# Substitutions in a minibinder against elongation factor 1-beta

The target was elongation factor 1-beta from *Methanococcus maripaludis*.

Target sequence: MATVIAKVKVMPTSPEVDKESLKATLKELVENNDAKCRGVSDEPLAFGLYTVFVMVEMEEKEGGMDPIEEAMNALENVESAEVVELSLV

Starting binder sequence: SDEEIAREIIDLMFEIADHYGLGEEVKEKIEEVKEKLFENSEVFEKIRDALITTLEALRMFKMMKEVSKEEALKFLLDVIEFLIEVVDENQ

In silico complex, binder last:
């Protein structure tokens, strides 16, 4: 079985969303969905705006990252979540 | 082009101001930024990276659906101040 490594780019619904709370929520979501969270980081853009990146490790399976991506997009404080890098290890 | 980037920046700032009902004082400040940006085309090459970053921030901000009027005002005032300062520092 192959291991999938995915990088997910997450945008909050506003600049005032607490980044540490959002990062903790994303980590927990990944670990509750049959995957390992390899890391969560934030990247400042400008004017108080930031994005969050989540590194997800999972076994290759039917549906891939779709369930996790859908769950992230359903979160209250997430405007969008998008897989921006995907690789097999 | 740099001119197209600067024009889109100004358009997005007005769009945000209109969307959130930010008053005429804010729009006057945006006009001041527009005048400073287009007064000296030579400055565009010197500040291109700042313009690109500002455009990215404005585009991202416009996608956000849970922004309050107060947050939009703070954001736009920060952008206005930044652009005026960047132009002034590169003349």
């Amino acid at each position: 079985m192959a291991t999938v490594i995915a990088k997910v780019k997450v945008m909050p619904t506003s600049p005032e969303v607490d980044k540490e709370s959002l990062k903790a929520t994303l980590k927990e979501l990944v670990e509750n969905n049959d995957a390992k969270c390899r890391g969560v980081s934030d990247e400042p853009l400008a004017f108080g705006l930031y994005t969050v990146f989540v590194m997800v490790e999972m076994e290759e399976k039917e549906g891939g990252m779709d369930p996790i991506e859908e769950a992230m997009n359903a979160l209250e404080n997430v405007e969008s979540a998008e897989v921006v890098e995907l690789s097999l290890v | 082009s740099d001119e197209e980037i600067a024009r889109e920046i100004i358009d997005l700032m007005f769009e945000i101001a209109d969307h959130y009902g930010l008053g005429e004082e804010v729009k006057e400040k945006i006009e001041e930024v527009k005048e400073k940006l287009f007064e000296n085309s030579e400055v565009f090459e010197k500040i291109r990276d700042a313009l690109i970053t500002t455009l990215e921030a404005l585009r991202m901000f416009k996608m956000m659906k849970e922004v309050s009027k107060e947050e939009a005002l703070k954001f736009l005032l920060d952008v206005i101040e930044f652009l005026i300062e960047v132009v002034d520092e590169n003349q």

All structures and binding outcomes described here were predicted computationally, and none was measured.

## 1. Candidate E56R, E66K

The substitutions E56R and E66K were together predicted to boost binding, and this candidate became the incumbent. In binder helix 3, Arg56 lay against target Leu45, as the glutamate had. In the following loop, Lys66 kept the backbone-to-backbone hydrogen bond with target Thr13 but exchanged a further bond to Thr13 for one to the backbone of target Glu76. Positive charge may have suited this acidic target, although neither substitution was tested alone.

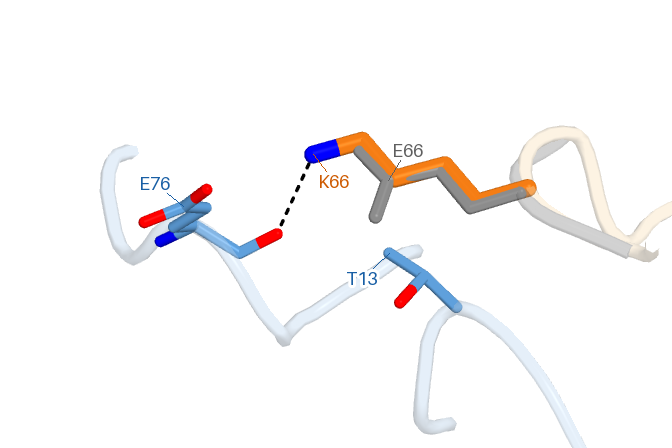
E66K near target Thr13 and Glu76, with the old side chain gray, the new one orange and target residues blue. These views use one predicted model apiece and draw its polar contacts as dashes; the text follows the consensus of the predictions, so the two can differ.

## 2. Candidate R56M, M60I

R56M with M60I was computed to be strongly unfavorable. Binder position 56 lost steady contact with target Leu45. Binder Met60 had reached target Met11, Leu45, Leu49 and Thr51, whereas Ile60 reached only the leucines, and neighboring helix 3 residues also lost contacts. The shorter, branched isoleucine probably covered this largely nonpolar strand surface less well.

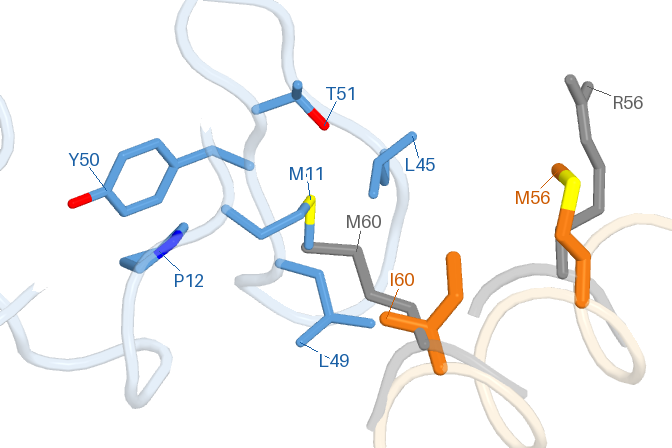
M60I and R56M with target Met11, Pro12, Leu45, Leu49, Tyr50 and Thr51.

## 3. Candidate V79Y, F82I

A candidate carrying V79Y and F82I was far less likely to bind than the incumbent, by the model. Val79 and Phe82, in binder helix 4, had both rested against target Phe47. The candidate could not be placed reliably on the target, so crowding by tyrosine and loss of aromatic contact at position 82 remained conjectures.

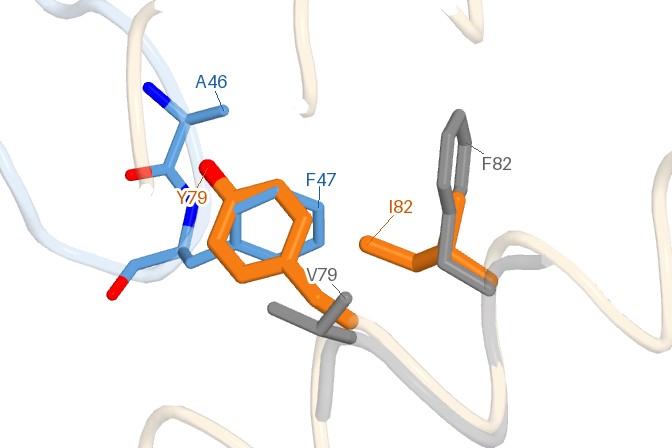
V79Y and F82I laid onto the incumbent's pose, beside target Ala46 and Phe47.

## 4. Candidate M63H, F75V

Combining M63H and F75V was predicted to diminish binding. Met63 in binder helix 3 had sat against target Met11, but histidine only grazed Met11 and Glu79. Phe75 in binder helix 4 had engaged target Phe47 and Leu49, while valine scarcely reached Phe47. New contacts elsewhere apparently did not offset the thinner hydrophobic packing.

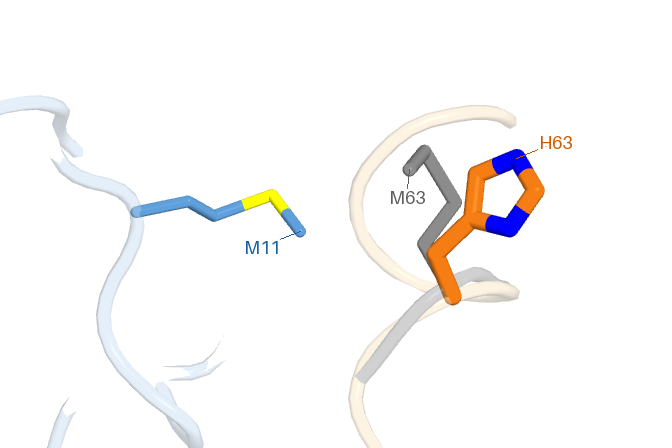
M63H beside target Met11.

## 5. Candidate K65E, F82L

The pair K65E and F82L was computed to be unfavorable. Binder loop residue Lys65 had formed a salt bridge with target Glu79; Glu65 kept the backbone hydrogen bond but brought like charges together. Binder Lys66 also lost its backbone bond to target Thr13. Because binder Leu82 still met target Phe47, the charge reversal seemed the likelier cause, though it was not isolated.

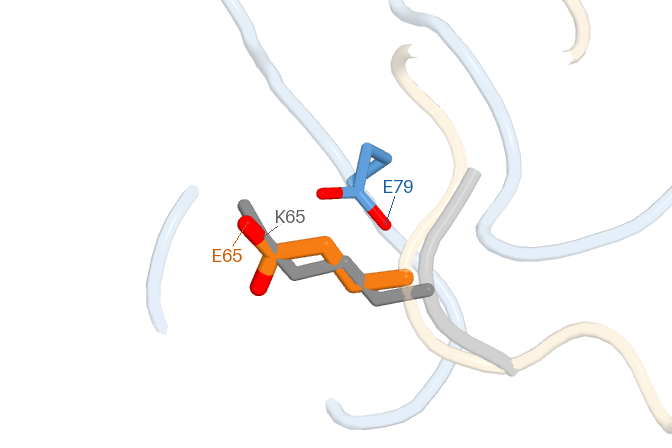
K65E beside target Glu79.

## 6. Candidate R56L, F75E

Predicted binding was greatly diminished by R56L with F75E. Binder Leu56 retained contact with target Leu45, while binder Glu75 touched target Pro15 and Phe47 but no longer Leu49. Binder Met60 also left Leu49, and the loop's backbone bond to target Thr13 disappeared. Placing a carboxylate against nonpolar residues was plausibly costly.

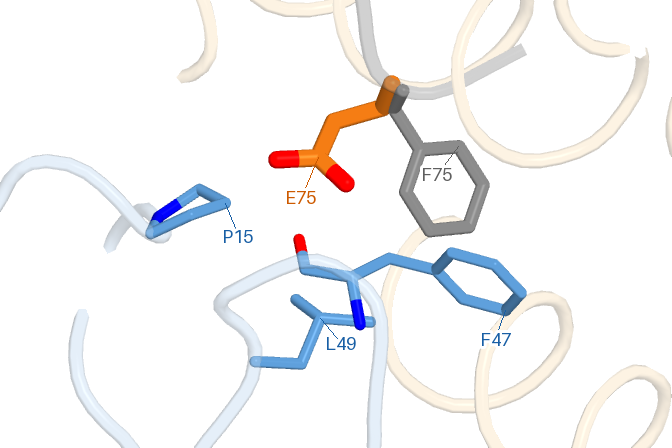
F75E with target Pro15, Phe47 and Leu49.

## 7. Candidate V67P

V67P alone made the design less likely to bind, by the model. Both valine and proline at this binder loop position touched target Ser14, and binder Phe61 gained contact with target Pro15. The contacts did not explain the decline; proline may have constrained the loop's backbone.

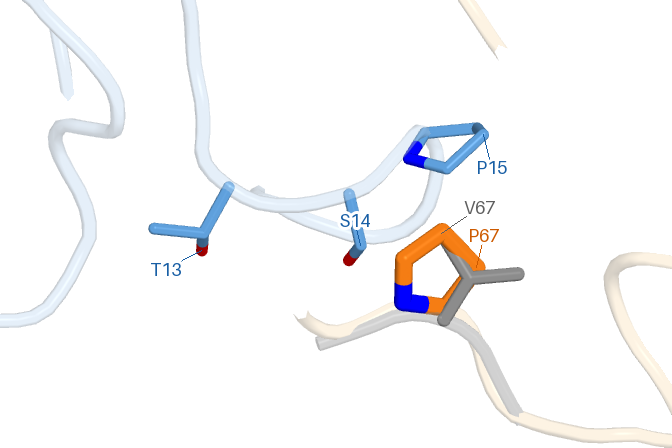
V67P with target Thr13, Ser14 and Pro15.

## 8. Candidate M63W

The single substitution M63W was computed to be highly unfavorable. Tryptophan gave up the methionine's contact with target Met11 and merely brushed target Glu79, while binder Lys66 lost its backbone bond to target Thr13. As with histidine, a rigid ring seemed a poor replacement for flexible methionine, and its bulk may have displaced the adjoining loop.

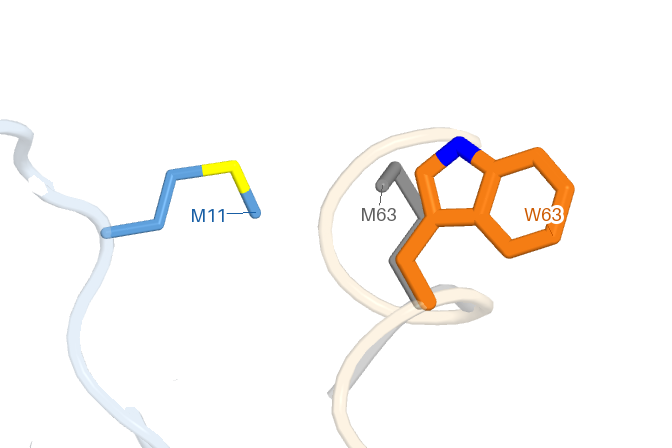
M63W beside target Met11.

## 9. Candidate M64H, F75W

M64H and F75W together were predicted to diminish binding sharply. Binder loop residue Met64 had nestled among target Thr13, Ser14, Pro15 and Leu49, with binder Phe75 covering target Phe47 and Leu49. No dependable binding arrangement emerged, so the effects of histidine's polarity and tryptophan's size could not be distinguished.

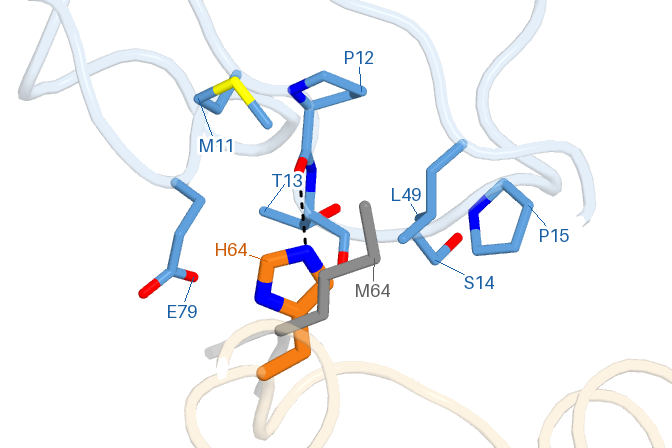
M64H with target residues including Met11, Thr13, Ser14, Pro15 and Leu49.

## 10. Candidate E71A

E71A was computed to be favorable and joined E56R and E66K in the new incumbent. Glu71, in binder helix 4, had held a negative charge close to target Glu16. Alanine kept the contact without the charge, and binder Ser68 gained backbone and side-chain hydrogen bonds to Glu16. Relief of repulsion probably let that target glutamate settle against the loop.

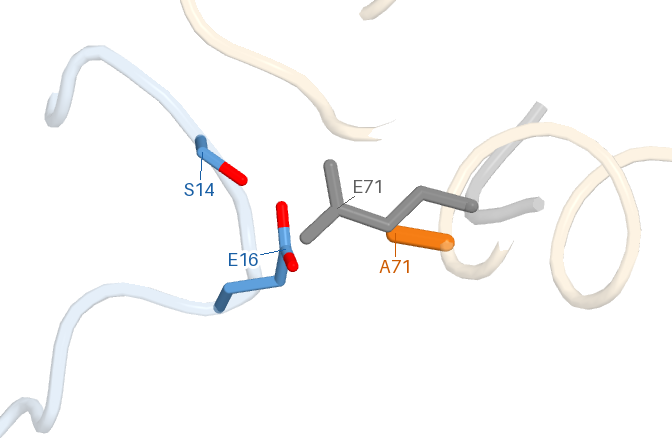
E71A with target Ser14 and Glu16.

## 11. Candidate L73E

L73E left predicted binding essentially unchanged, and the incumbent was retained. Neither residue at this binder helix 4 position made steady contact with the target. Binder Met60 lost contact with target Leu45, at no evident cost.

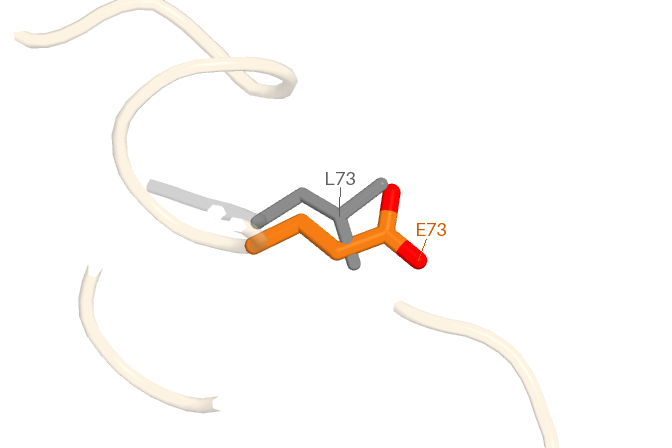
L73E, with no target residue near enough to be drawn.

## 12. Candidate R56T

R56T was computed to be neutral and was not carried forward. In the incumbent, binder Arg56 only skimmed target Leu45, whereas threonine made fuller contact. The similar outcome suggested that a positive charge was not required here.

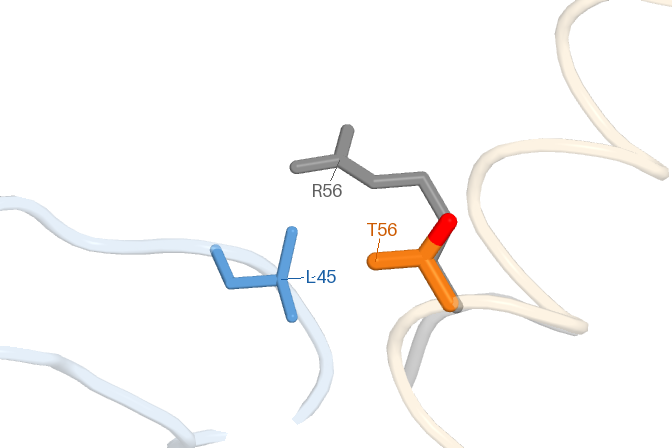
R56T beside target Leu45.

## 13. Candidate F61M

By the model, the F61M candidate was about as likely to bind as the incumbent, which was kept. Phe61 in binder helix 3 had leaned on target Leu49, while methionine made only glancing contact with target Pro15 and Leu49. Binder Met60 again lost target Leu45. The aromatic ring therefore appeared dispensable.

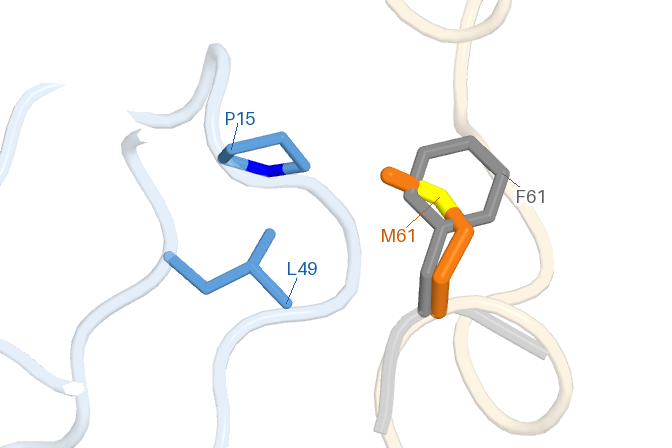
F61M with target Pro15 and Leu49.

## 14. Candidate K65R, V79F

K65R with V79F was predicted to diminish binding substantially. Binder Arg65 preserved the salt bridge and backbone bond to target Glu79, and binder Phe79 still met target Phe47. However, binder Met60 and Phe75 both lost target Leu49, gaining target Tyr50 and Pro15, respectively. Extra bulk at position 79 may have shifted the hydrophobic interface, though a role for arginine was not excluded.

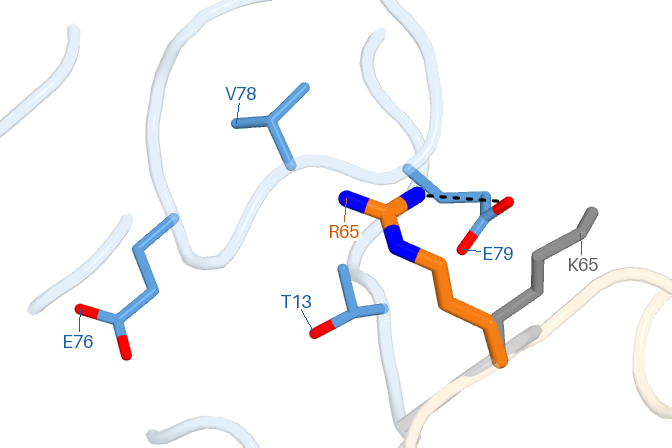
K65R with target Thr13, Glu76, Val78 and Glu79.

## 15. Candidate K66R

K66R made no appreciable difference to computed binding and was not adopted. Arginine kept the binder loop's backbone bond to target Thr13 and replaced lysine's hydrogen bond to the target Glu76 backbone with a salt bridge to that residue. The interactions seemed roughly equivalent.

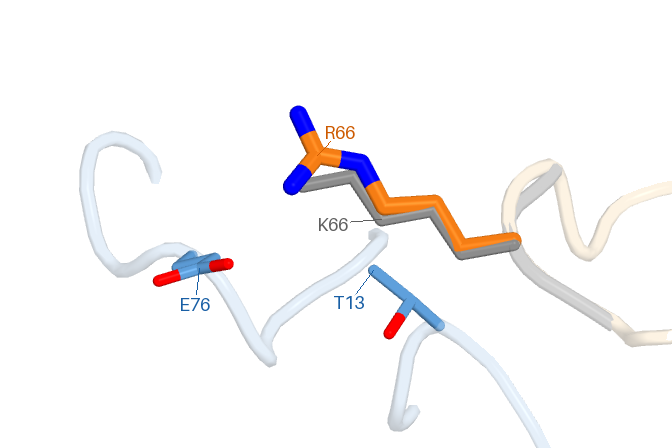
K66R with target Thr13 and Glu76.

## 16. Candidate F75W, V79Q

With F75W and V79Q, the design was much less likely to bind, by the model. Both original binder residues had contacted target Phe47, with Phe75 also reaching target Leu49. No reliable complex was obtained. A larger ring and a polar amide may have fitted this nonpolar patch poorly.

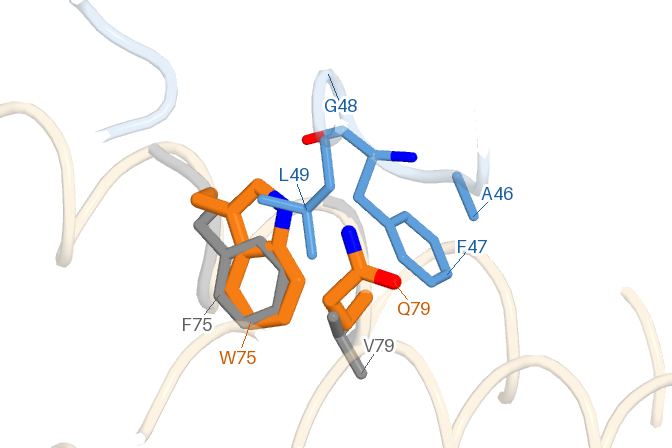
F75W and V79Q laid onto the incumbent's pose, with target Ala46, Phe47, Gly48 and Leu49.

## 17. Candidate F75R, F82L

F75R combined with F82L was computed to be unfavorable. Binder Arg75 touched target Pro15 and Phe47 and hydrogen-bonded to the Phe47 backbone, but lacked phenylalanine's contact with target Leu49. Binder Leu82 stayed against Phe47. The new bond apparently did not compensate for replacing the aromatic rings, whose separate contributions remained unresolved.

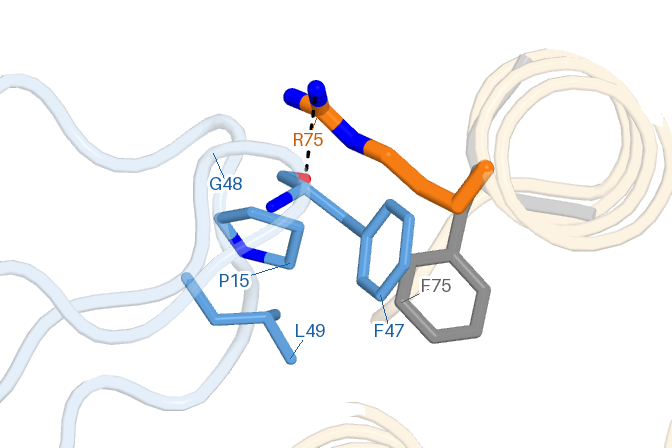
F75R with target Pro15, Phe47, Gly48 and Leu49.

## Final design and target preferences

The best design carried E56R, E66K and E71A and was, by the model, far more likely to bind than the starting binder. Its interface was predicted with confidence.

Final binder sequence: SDEEIAREIIDLMFEIADHYGLGEEVKEKIEEVKEKLFENSEVFEKIRDALITTLRALRMFKMMKKVSKEAALKFLLDVIEFLIEVVDENQ

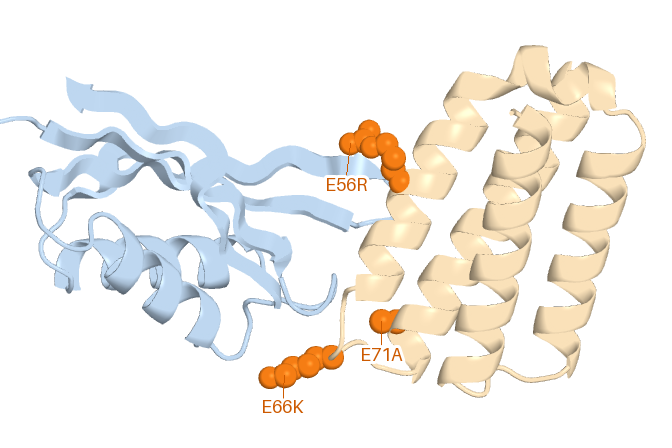
The final complex, with the target pale blue, the binder pale orange and the side chains changed from the start as orange spheres.

The predictions favored a hydrophobic binder face, with flexible Met60, Met63 and Met64 over the target surface around Met11 and Leu49, and aromatic Phe75, compact Val79 and aromatic Phe82 around target Phe47. Of these, only Met63 was substituted alone, so the other preferences were less certain.

Beside that face, they favored a binder loop that complemented the target's glutamates: Lys65 facing target Glu79, lysine or arginine at 66 near target Glu76 with its backbone bonded to target Thr13, and Ser68 bonded to target Glu16, aided by a small, uncharged residue at nearby position 71. Binder positions 56, 61 and 73 each tolerated a single substitution.

The predictions disfavored acidic side chains facing target glutamates, rings at binder position 63 and proline at 67. In paired substitutions, they also disfavored isoleucine at 60, histidine at 64, larger or polar residues at 79, and every tested replacement of Phe75 or Phe82.